Mutations in a helical minibinder against a Yae1 N-terminal domain-containing protein

The target is the essential protein Yae1 N-terminal domain-containing protein, from Enterobacterales.

Target sequence: MTIAQRLEHKARQEGYQEGLQEGRQEGLQEGRQEGRQEGRQEGRQEGRQEGSQEATLKIAHALLNSGIDRETVMKTTGLSQNKLEQILH

Starting binder sequence: MSPKERQRKIRKLRQIAEMTGQGAAFRGFLAAHGGKLSDDTLTEILSDAEVILANKIEADAENN

A model of the two together, with the target as the first chain:
């Protein structure tokens, strides 16, 4: 690995880490306004995956309830038609 | 909510969508429908998008 390749890898990681830091700081600020760290964030990595899926379904449901067409909701949320039909039932 | 707070939430939602890979879809969606979302709906979808972003950041950290 050349010196230039090492510098490119480092710069790419630093930009990624800066993005993570900004997102973390914004989340911490909202946590302070709404309260302290909640115990439910102590869940497992499996809980994070389930939480992301649940959050996506909530977005889709809120958009449908606002009158947004199903195709736009699928495009916006990345949900399949089968998943969106589960929300409708 | 004030128009300033509403615009801030829309901007943040757009940023989250770009970080999670849905930026183009959300830009089109917000341009066409952003003005018709209720304040409550915008607040809910932003809160849900923040959960997704936080989980993506943690997952990406595990891969690197």
């Amino acid at each position: 690995m050349t010196i230039a390749q090492r510098l490119e890898h480092k710069a790419r990681q630093e930009g990624y880490q800066e993005g993570l830091q900004e997102g973390r700081q914004e989340g911490l600020q909202e946590g302070r306004q709404e309260g302290r760290q909640e115990g439910r964030q102590e869940g497992r990595q499996e809980g994070r995956q389930e939480g992301s899926q649940e959050a996506t379904l909530k977005i889709a449901h809120a958009l449908l309830n606002s009158g947004i067409d199903r195709e736009t909701v699928m495009k916006t949320t990345g949900l399949s038609q089968n998943k969106l039909e589960q929300i409708l039932h | 909510m004030s128009p300033k707070e509403r615009q801030r939430k829309i901007r943040k939602l757009r940023q989250i969508a770009e970080m999670t890979g849905q930026g183009a879809a959300f830009r089109g969606f917000l341009a066409a429908h952003g003005g018709k979302l209720s304040d409550d709906t915008l607040t809910e979808i932003l809160s849900d998008a923040e959960v997704i972003l936080a989980n993506k950041i943690e997952a990406d950290a595990e891969n690197n």

Structures and effects alike are computed, not measured: each effect comes from comparing how a structure prediction model scores the interfaces, and whether any design really binds is unknown.

What happens when N55, in the binder's helix 3, becomes histidine in the starting design, the best design so far? N55H is predicted to be very harmful, and it is dropped. In the starting design, N55's side chain hydrogen-bonds to the backbone of the target's R48 and to the target's S52, and also packs against R48. With H55 the model finds no docked arrangement it trusts. Histidine's bulkier ring may fit poorly here.

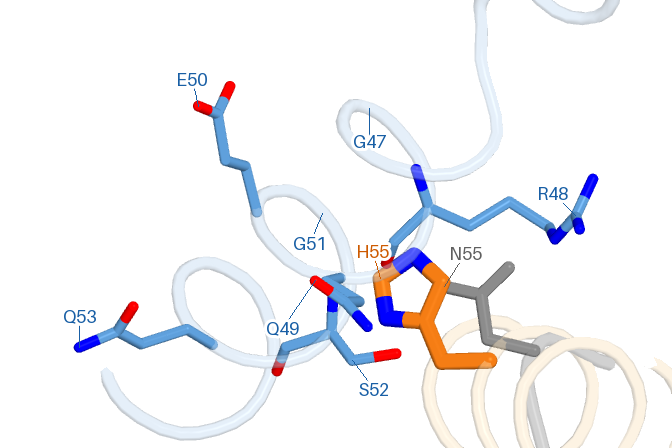
Close-up of N55H laid onto the earlier design's pose, with the old side chain gray, the new one orange and target residues including R48, G51 and S52 blue. Each close-up shows one of several predicted models, with close polar atoms joined by dashes; the text follows the consensus of the predictions, so the two can differ.

Now take two mutations together, F26L in helix 2 and D60S in helix 3. Does the pair help? The mutant is far less likely to bind, by the model, so the best design so far is unchanged. F26 had packed on the target's T76, while D60 had no steady contact with the target. The predicted complex loses its definition, and the contacts don't show which mutation is to blame.

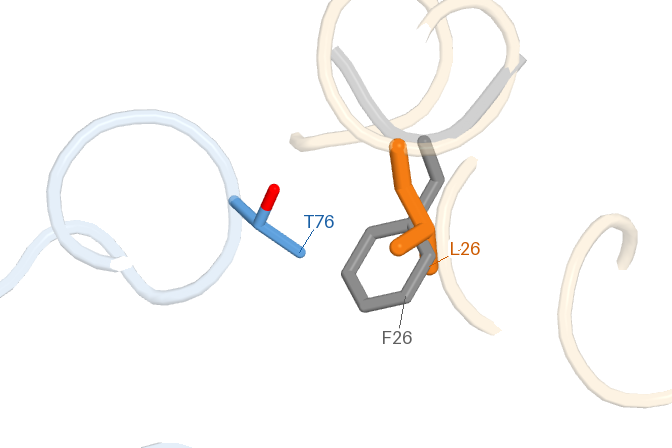
Close-up of F26L laid onto the earlier design's pose, with the target's T76.

What if two acidic positions in helix 3 change at once, as E50R/E62D? The pair is computed to be neutral, and it is not carried forward. D62 keeps the salt bridge that E62 makes with the target's R48, as expected if the negative charge is what matters. R50, like E50, finds no steady partner. The pose shifts: the binder's E58 gains packing and a salt bridge with the target's R36, while H33 loses its packing on I68.

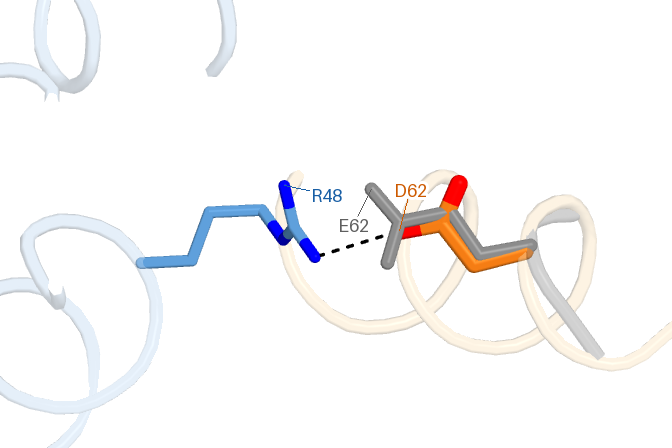
Close-up of E62D, the old binder laid onto the new pose, with the target's R48.

Could I45, in the middle of helix 3, be a tyrosine? I45Y is computed to be strongly unfavorable and is set aside. I45 packs on the target's I59 and L63, two greasy side chains. With Y45 no reliable pose remains, perhaps because a larger ring with a polar hydroxyl is a poor match for a spot that isoleucine fills.

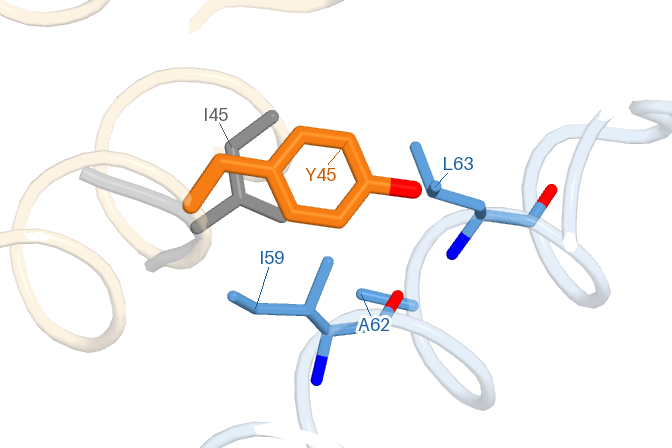
Close-up of I45Y laid onto the earlier design's pose, with the target's I59, A62 and L63.

How does the best design so far respond to F26Y/D60E, which adds a hydroxyl to the ring in helix 2 and lengthens an acid in helix 3? Predicted affinity is much lower, and neither mutation is kept. F26's packing on the target's T76 is no longer modelled with any confidence. D60E keeps the charge at a position without steady contacts, so the extra hydroxyl on residue 26 may be the costlier change, but the pair cannot settle that.

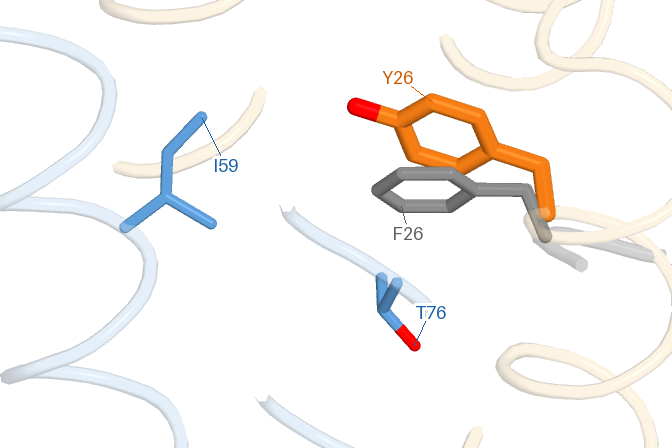
Close-up of F26Y laid onto the earlier design's pose, with the target's I59 and T76.

Near the end of helix 3, what does A61L/E62F do? It is predicted to be severely harmful, and the design stays as it was. A61 had no steady contact, but E62 held a salt bridge with the target's R48. Phenylalanine has no charge with which to replace it, a likely part of the loss, though A61L could also contribute.

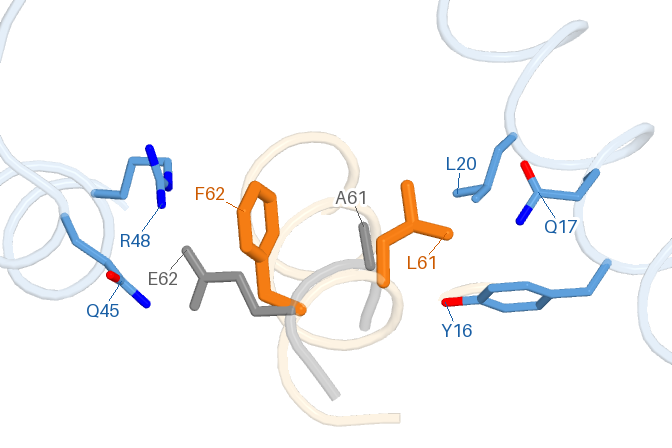
Close-up of A61L/E62F laid onto the earlier design's pose, with the target's Y16, Q17, L20, Q45 and R48.

Consider K12R in helix 1 with L37T in the loop between helices 2 and 3. Are these gentle changes tolerated? The mutant is much less likely to bind, by the model, and is discarded. K12 had no steady contact with the target, and L37 only grazed L63 and S66. Swapping leucine for the smaller, more polar threonine may weaken that greasy edge, but such light contacts hardly explain so large a drop.

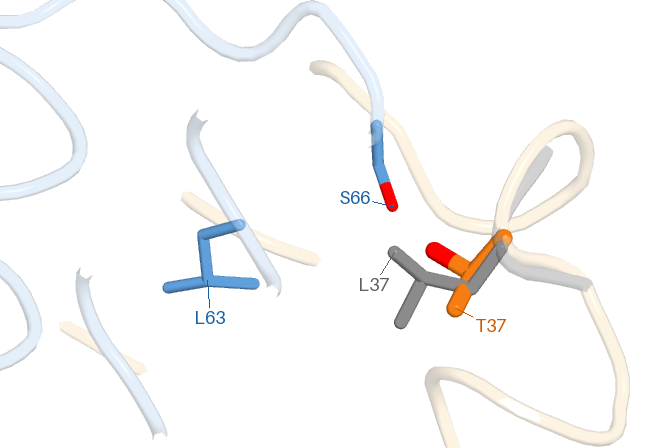
Close-up of L37T laid onto the earlier design's pose, with the target's L63 and S66.

What does D60I do on its own, replacing an acid in helix 3 with a greasy side chain? It is computed to be highly unfavorable and goes no further. D60 had no steady contact to lose, so the contacts don't explain the result. They show only that a position away from the interface can still upset the predicted complex.

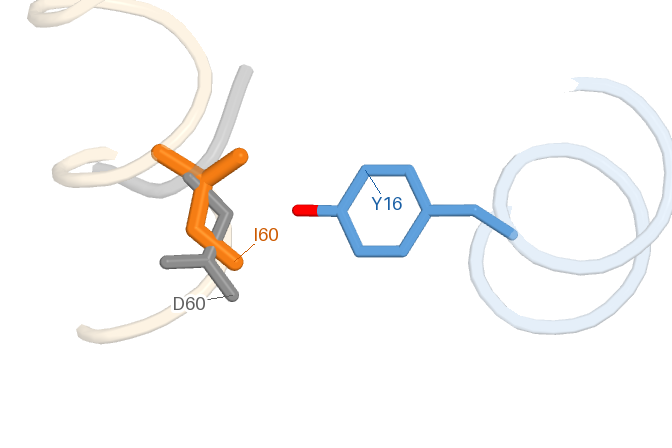
Close-up of D60I laid onto the earlier design's pose, with the target's Y16.

Suppose F26 in helix 2 becomes methionine, with nothing else altered. Better or worse? F26M is predicted to be helpful, and it is carried forward. M26 packs on the target's T76 just as F26 did, so the contact list alone doesn't account for the gain. Methionine stays hydrophobic but is flexible and has no ring, which may let it settle more easily.

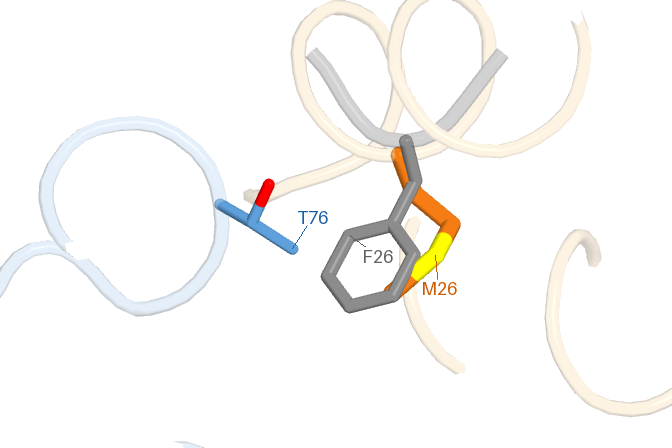
Close-up of F26M, with the target's T76.

With M26 in place, what does H33K do in helix 2? Predicted affinity is higher, and K33 joins the best design so far. H33 had packed on the target's I68; K33 instead forms a salt bridge with D69, a natural pairing of opposite charges. Around it, the binder's Q22 and A25 gain packing on T76 and K36 gains packing on I68, while T41 loses its hydrogen bond to S66.

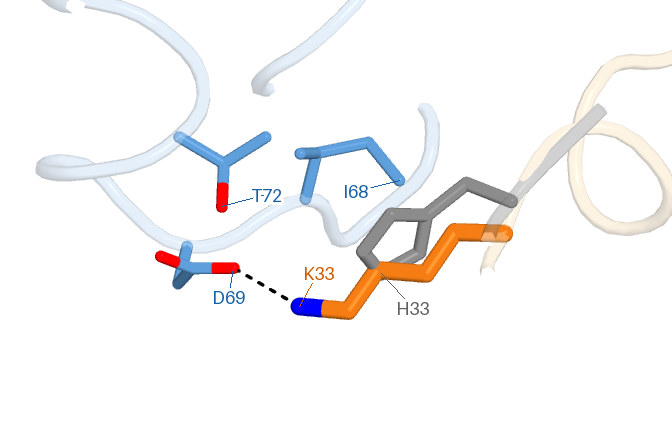
Close-up of H33K, with the target's I68, D69 and T72.

Return to position 55 in helix 3: can leucine replace asparagine in this design? N55L is predicted to be very damaging, and N55 stays. Its side chain still hydrogen-bonds to the backbone of the target's R48 and to S52. Leucine can make neither bond, a plausible cost, and the model no longer places the binder with confidence.

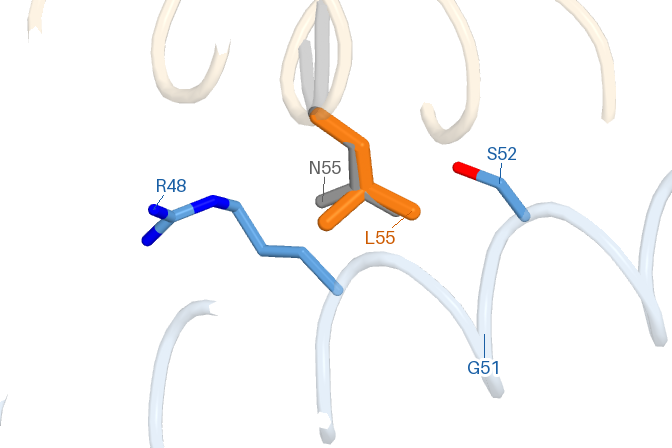
Close-up of N55L laid onto the earlier design's pose, with the target's R48, G51 and S52.

What if two acids of helix 3 lose their charge together, as E58L/E62Q? The mutant is computed to be strongly unfavorable, and both glutamates remain. E58 packs on the target's R48, while E62 has a salt bridge with R48 and a hydrogen bond to Q45. Glutamine is nearly the same size as glutamate but neutral, so lost charge opposite an arginine is a likely factor. The pair doesn't separate the two effects.

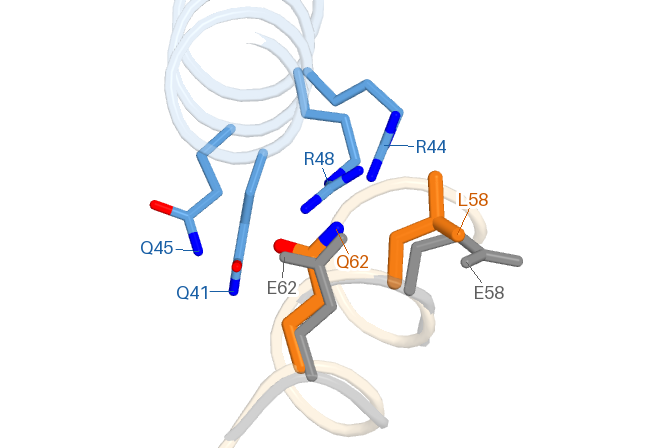
Close-up of E58L/E62Q laid onto the earlier design's pose, with the target's Q41, R44, Q45 and R48.

Does F29 in helix 2 need its size? Try F29V. The mutant is less likely to bind, by the model, and F29 is kept. F29 packs on the target's L63, I68, T72 and T76; V29 only brushes the same four, and the binder's K36 loses its packing on I68. Valine is hydrophobic but probably too short to fill the space.

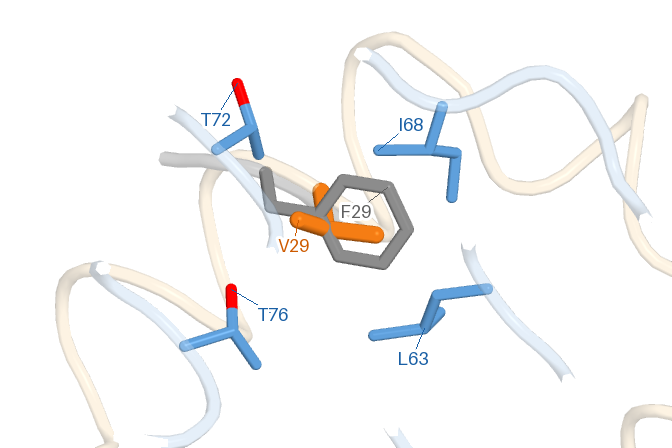
Close-up of F29V, with the target's L63, I68, T72 and T76.

Next come neighbors in helix 3: how does D48E/A49V fare, each side chain growing slightly? It is predicted to be extremely harmful and is rejected. D48 packs on the target's A55, K58 and I59, and A49 lies lightly against I59. The charge at 48 is unchanged, so added bulk in a close-fitting stretch is a reasonable suspect, at either position or both.

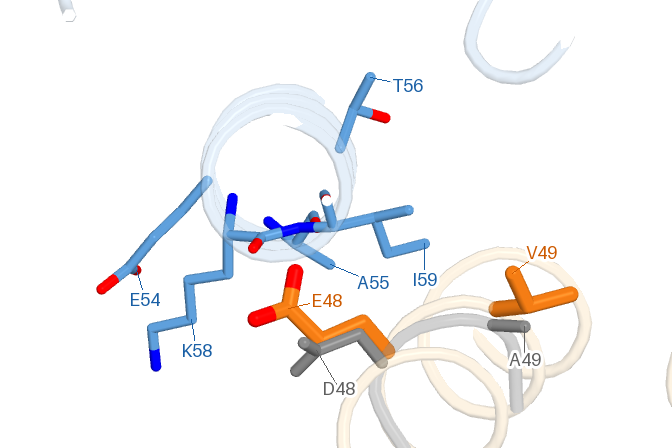
Close-up of D48E/A49V laid onto the earlier design's pose, with the target's E54, A55, T56, K58 and I59.

And if D48E is paired with L37F in the loop instead? Predicted affinity is again far lower, and the best design so far stands. D48's packing on A55, K58 and I59 and L37's faint touch on L63 and S66 are no longer confidently modelled. Both new side chains are larger than the old ones. D48E is common to this mutant and the previous one, which casts suspicion on it without proving the case.

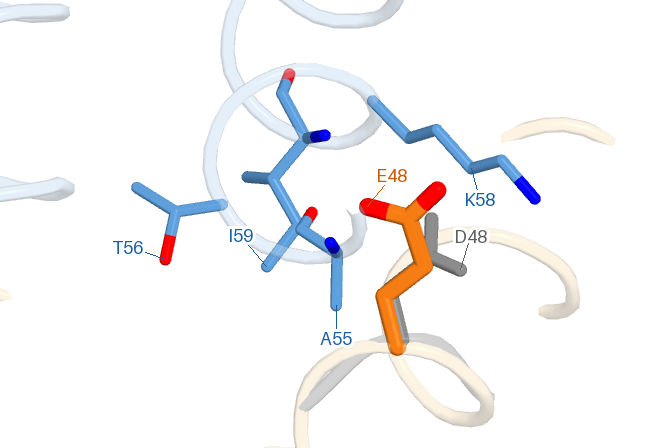
Close-up of D48E laid onto the earlier design's pose, with the target's A55, T56, K58 and I59.

In helix 2, what follows from Q22E/A25V? The pair is computed to be deeply unfavorable, and neither mutation is kept. Q22 packs on the target's T76 and T77, and A25 on K75 and T76. Valine is bulkier than alanine and may crowd that contact, but Q22E changes at the same time, so the blame stays shared.

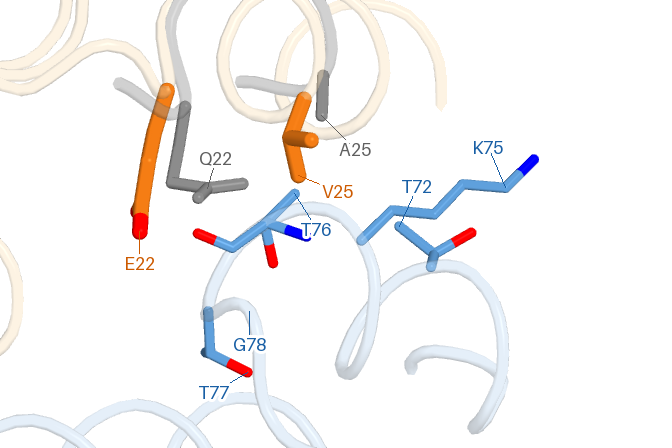
Close-up of Q22E/A25V laid onto the earlier design's pose, with the target's T72, K75, T76, T77 and G78.

What about Q22R/F29M, also in helix 2? This mutant is more likely to bind, by the model, and both mutations are carried forward. R22 packs on T76 and T77 as Q22 did. M29 keeps the packing on L63, I68 and T72 but gives up T76; its length and flexibility may let it cover most of what phenylalanine covered. K33 gains a hydrogen bond to T72, while A25 loses T76 and K36 loses I68. Which mutation helps more is unresolved.

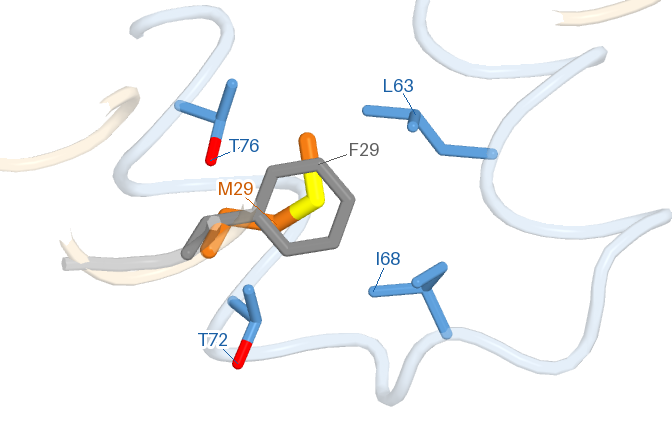
Close-up of F29M, with the target's L63, I68, T72 and T76.

Now put N55L into this updated design, together with K33H, which restores the starting residue at 33. What does the model say? The pair is predicted to be favorable, and both mutations are carried forward. H33 packs on I68 and hydrogen-bonds to D69, in place of K33's salt bridge to D69 and hydrogen bond to T72. L55 trades asparagine's hydrogen bonds for packing on R48, G51 and S52. Elsewhere, R22 loses T76, I52 loses S52 and E58 loses R48. Leucine failed at 55 in an earlier background, so its value seems to depend on the rest of the binder; the contacts don't say why.

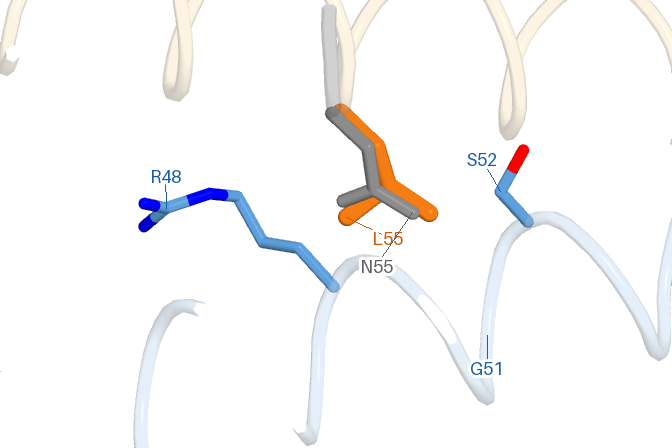
Close-up of N55L, with the target's R48, G51 and S52.

Finally, can helix 2 accept M29Q while helix 3 takes A49T? The mutant is computed to be drastically unfavorable, and it is dropped. M29 packs on L63, I68 and T72, and A49 lightly touches I59. Glutamine is about as long as methionine but polar, so it probably suits the greasy L63 and I68 badly. A49T may add to the harm.

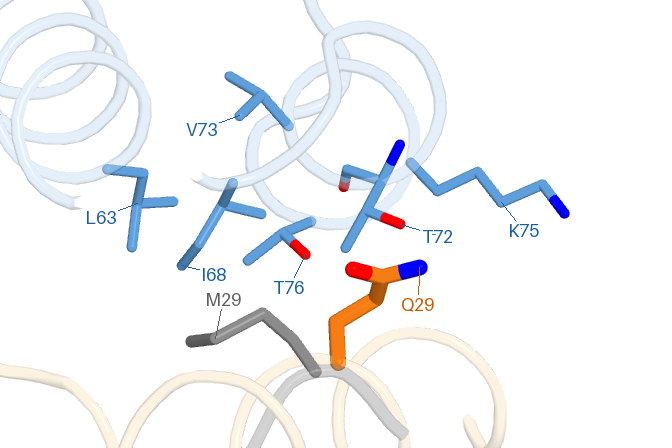
Close-up of M29Q laid onto the earlier design's pose, with the target's L63, I68, T72, V73, K75 and T76.

The best design overall is therefore the one carrying Q22R/F26M/F29M/N55L relative to the start, with H33 back in its original form. Its predicted affinity is far higher than the starting design's.

Final binder sequence: MSPKERQRKIRKLRQIAEMTGRGAAMRGMLAAHGGKLSDDTLTEILSDAEVILALKIEADAENN

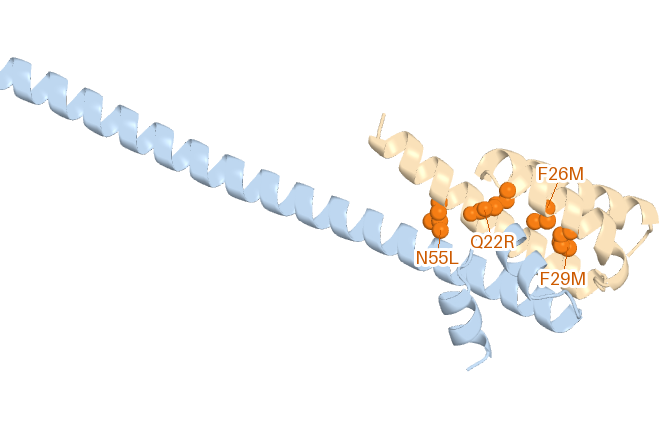
The whole final complex, target pale blue and binder pale orange, with the side chains that differ from the start as orange spheres.

What does this target want from a binder? The predictions favor two binder helices with different jobs. In helix 2, position 29 faces the target's L63, I68 and T72 and calls for a long hydrophobic side chain: phenylalanine and methionine serve, valine is too small, and polar glutamine fared badly, though alongside A49T. Position 26, against T76, does best with methionine; leucine and tyrosine failed there, but each came with a change at D60. At 33, beside I68 and D69, both histidine and lysine work, and their ranking is unsettled because K33H arrived with N55L.

In helix 3, I45 fills a greasy site formed by I59, A62 and L63, where tyrosine is a poor substitute. D48 sits by A55, K58 and I59, and lengthening it to glutamate is best avoided, although it was never tried alone. Position 62 should probably stay acidic, facing R44 and R48: aspartate was tolerated, while the uncharged replacements failed in company with other mutations. Position 55 accepts leucine only in the later background, and histidine failed in the starting one.

Small residues at 25 and 49 are the safer choice, again on evidence from paired mutations. D60 deserves caution too: it makes no steady contact, yet isoleucine there spoils the prediction. A contact list is a good guide to this interface, but not a complete one.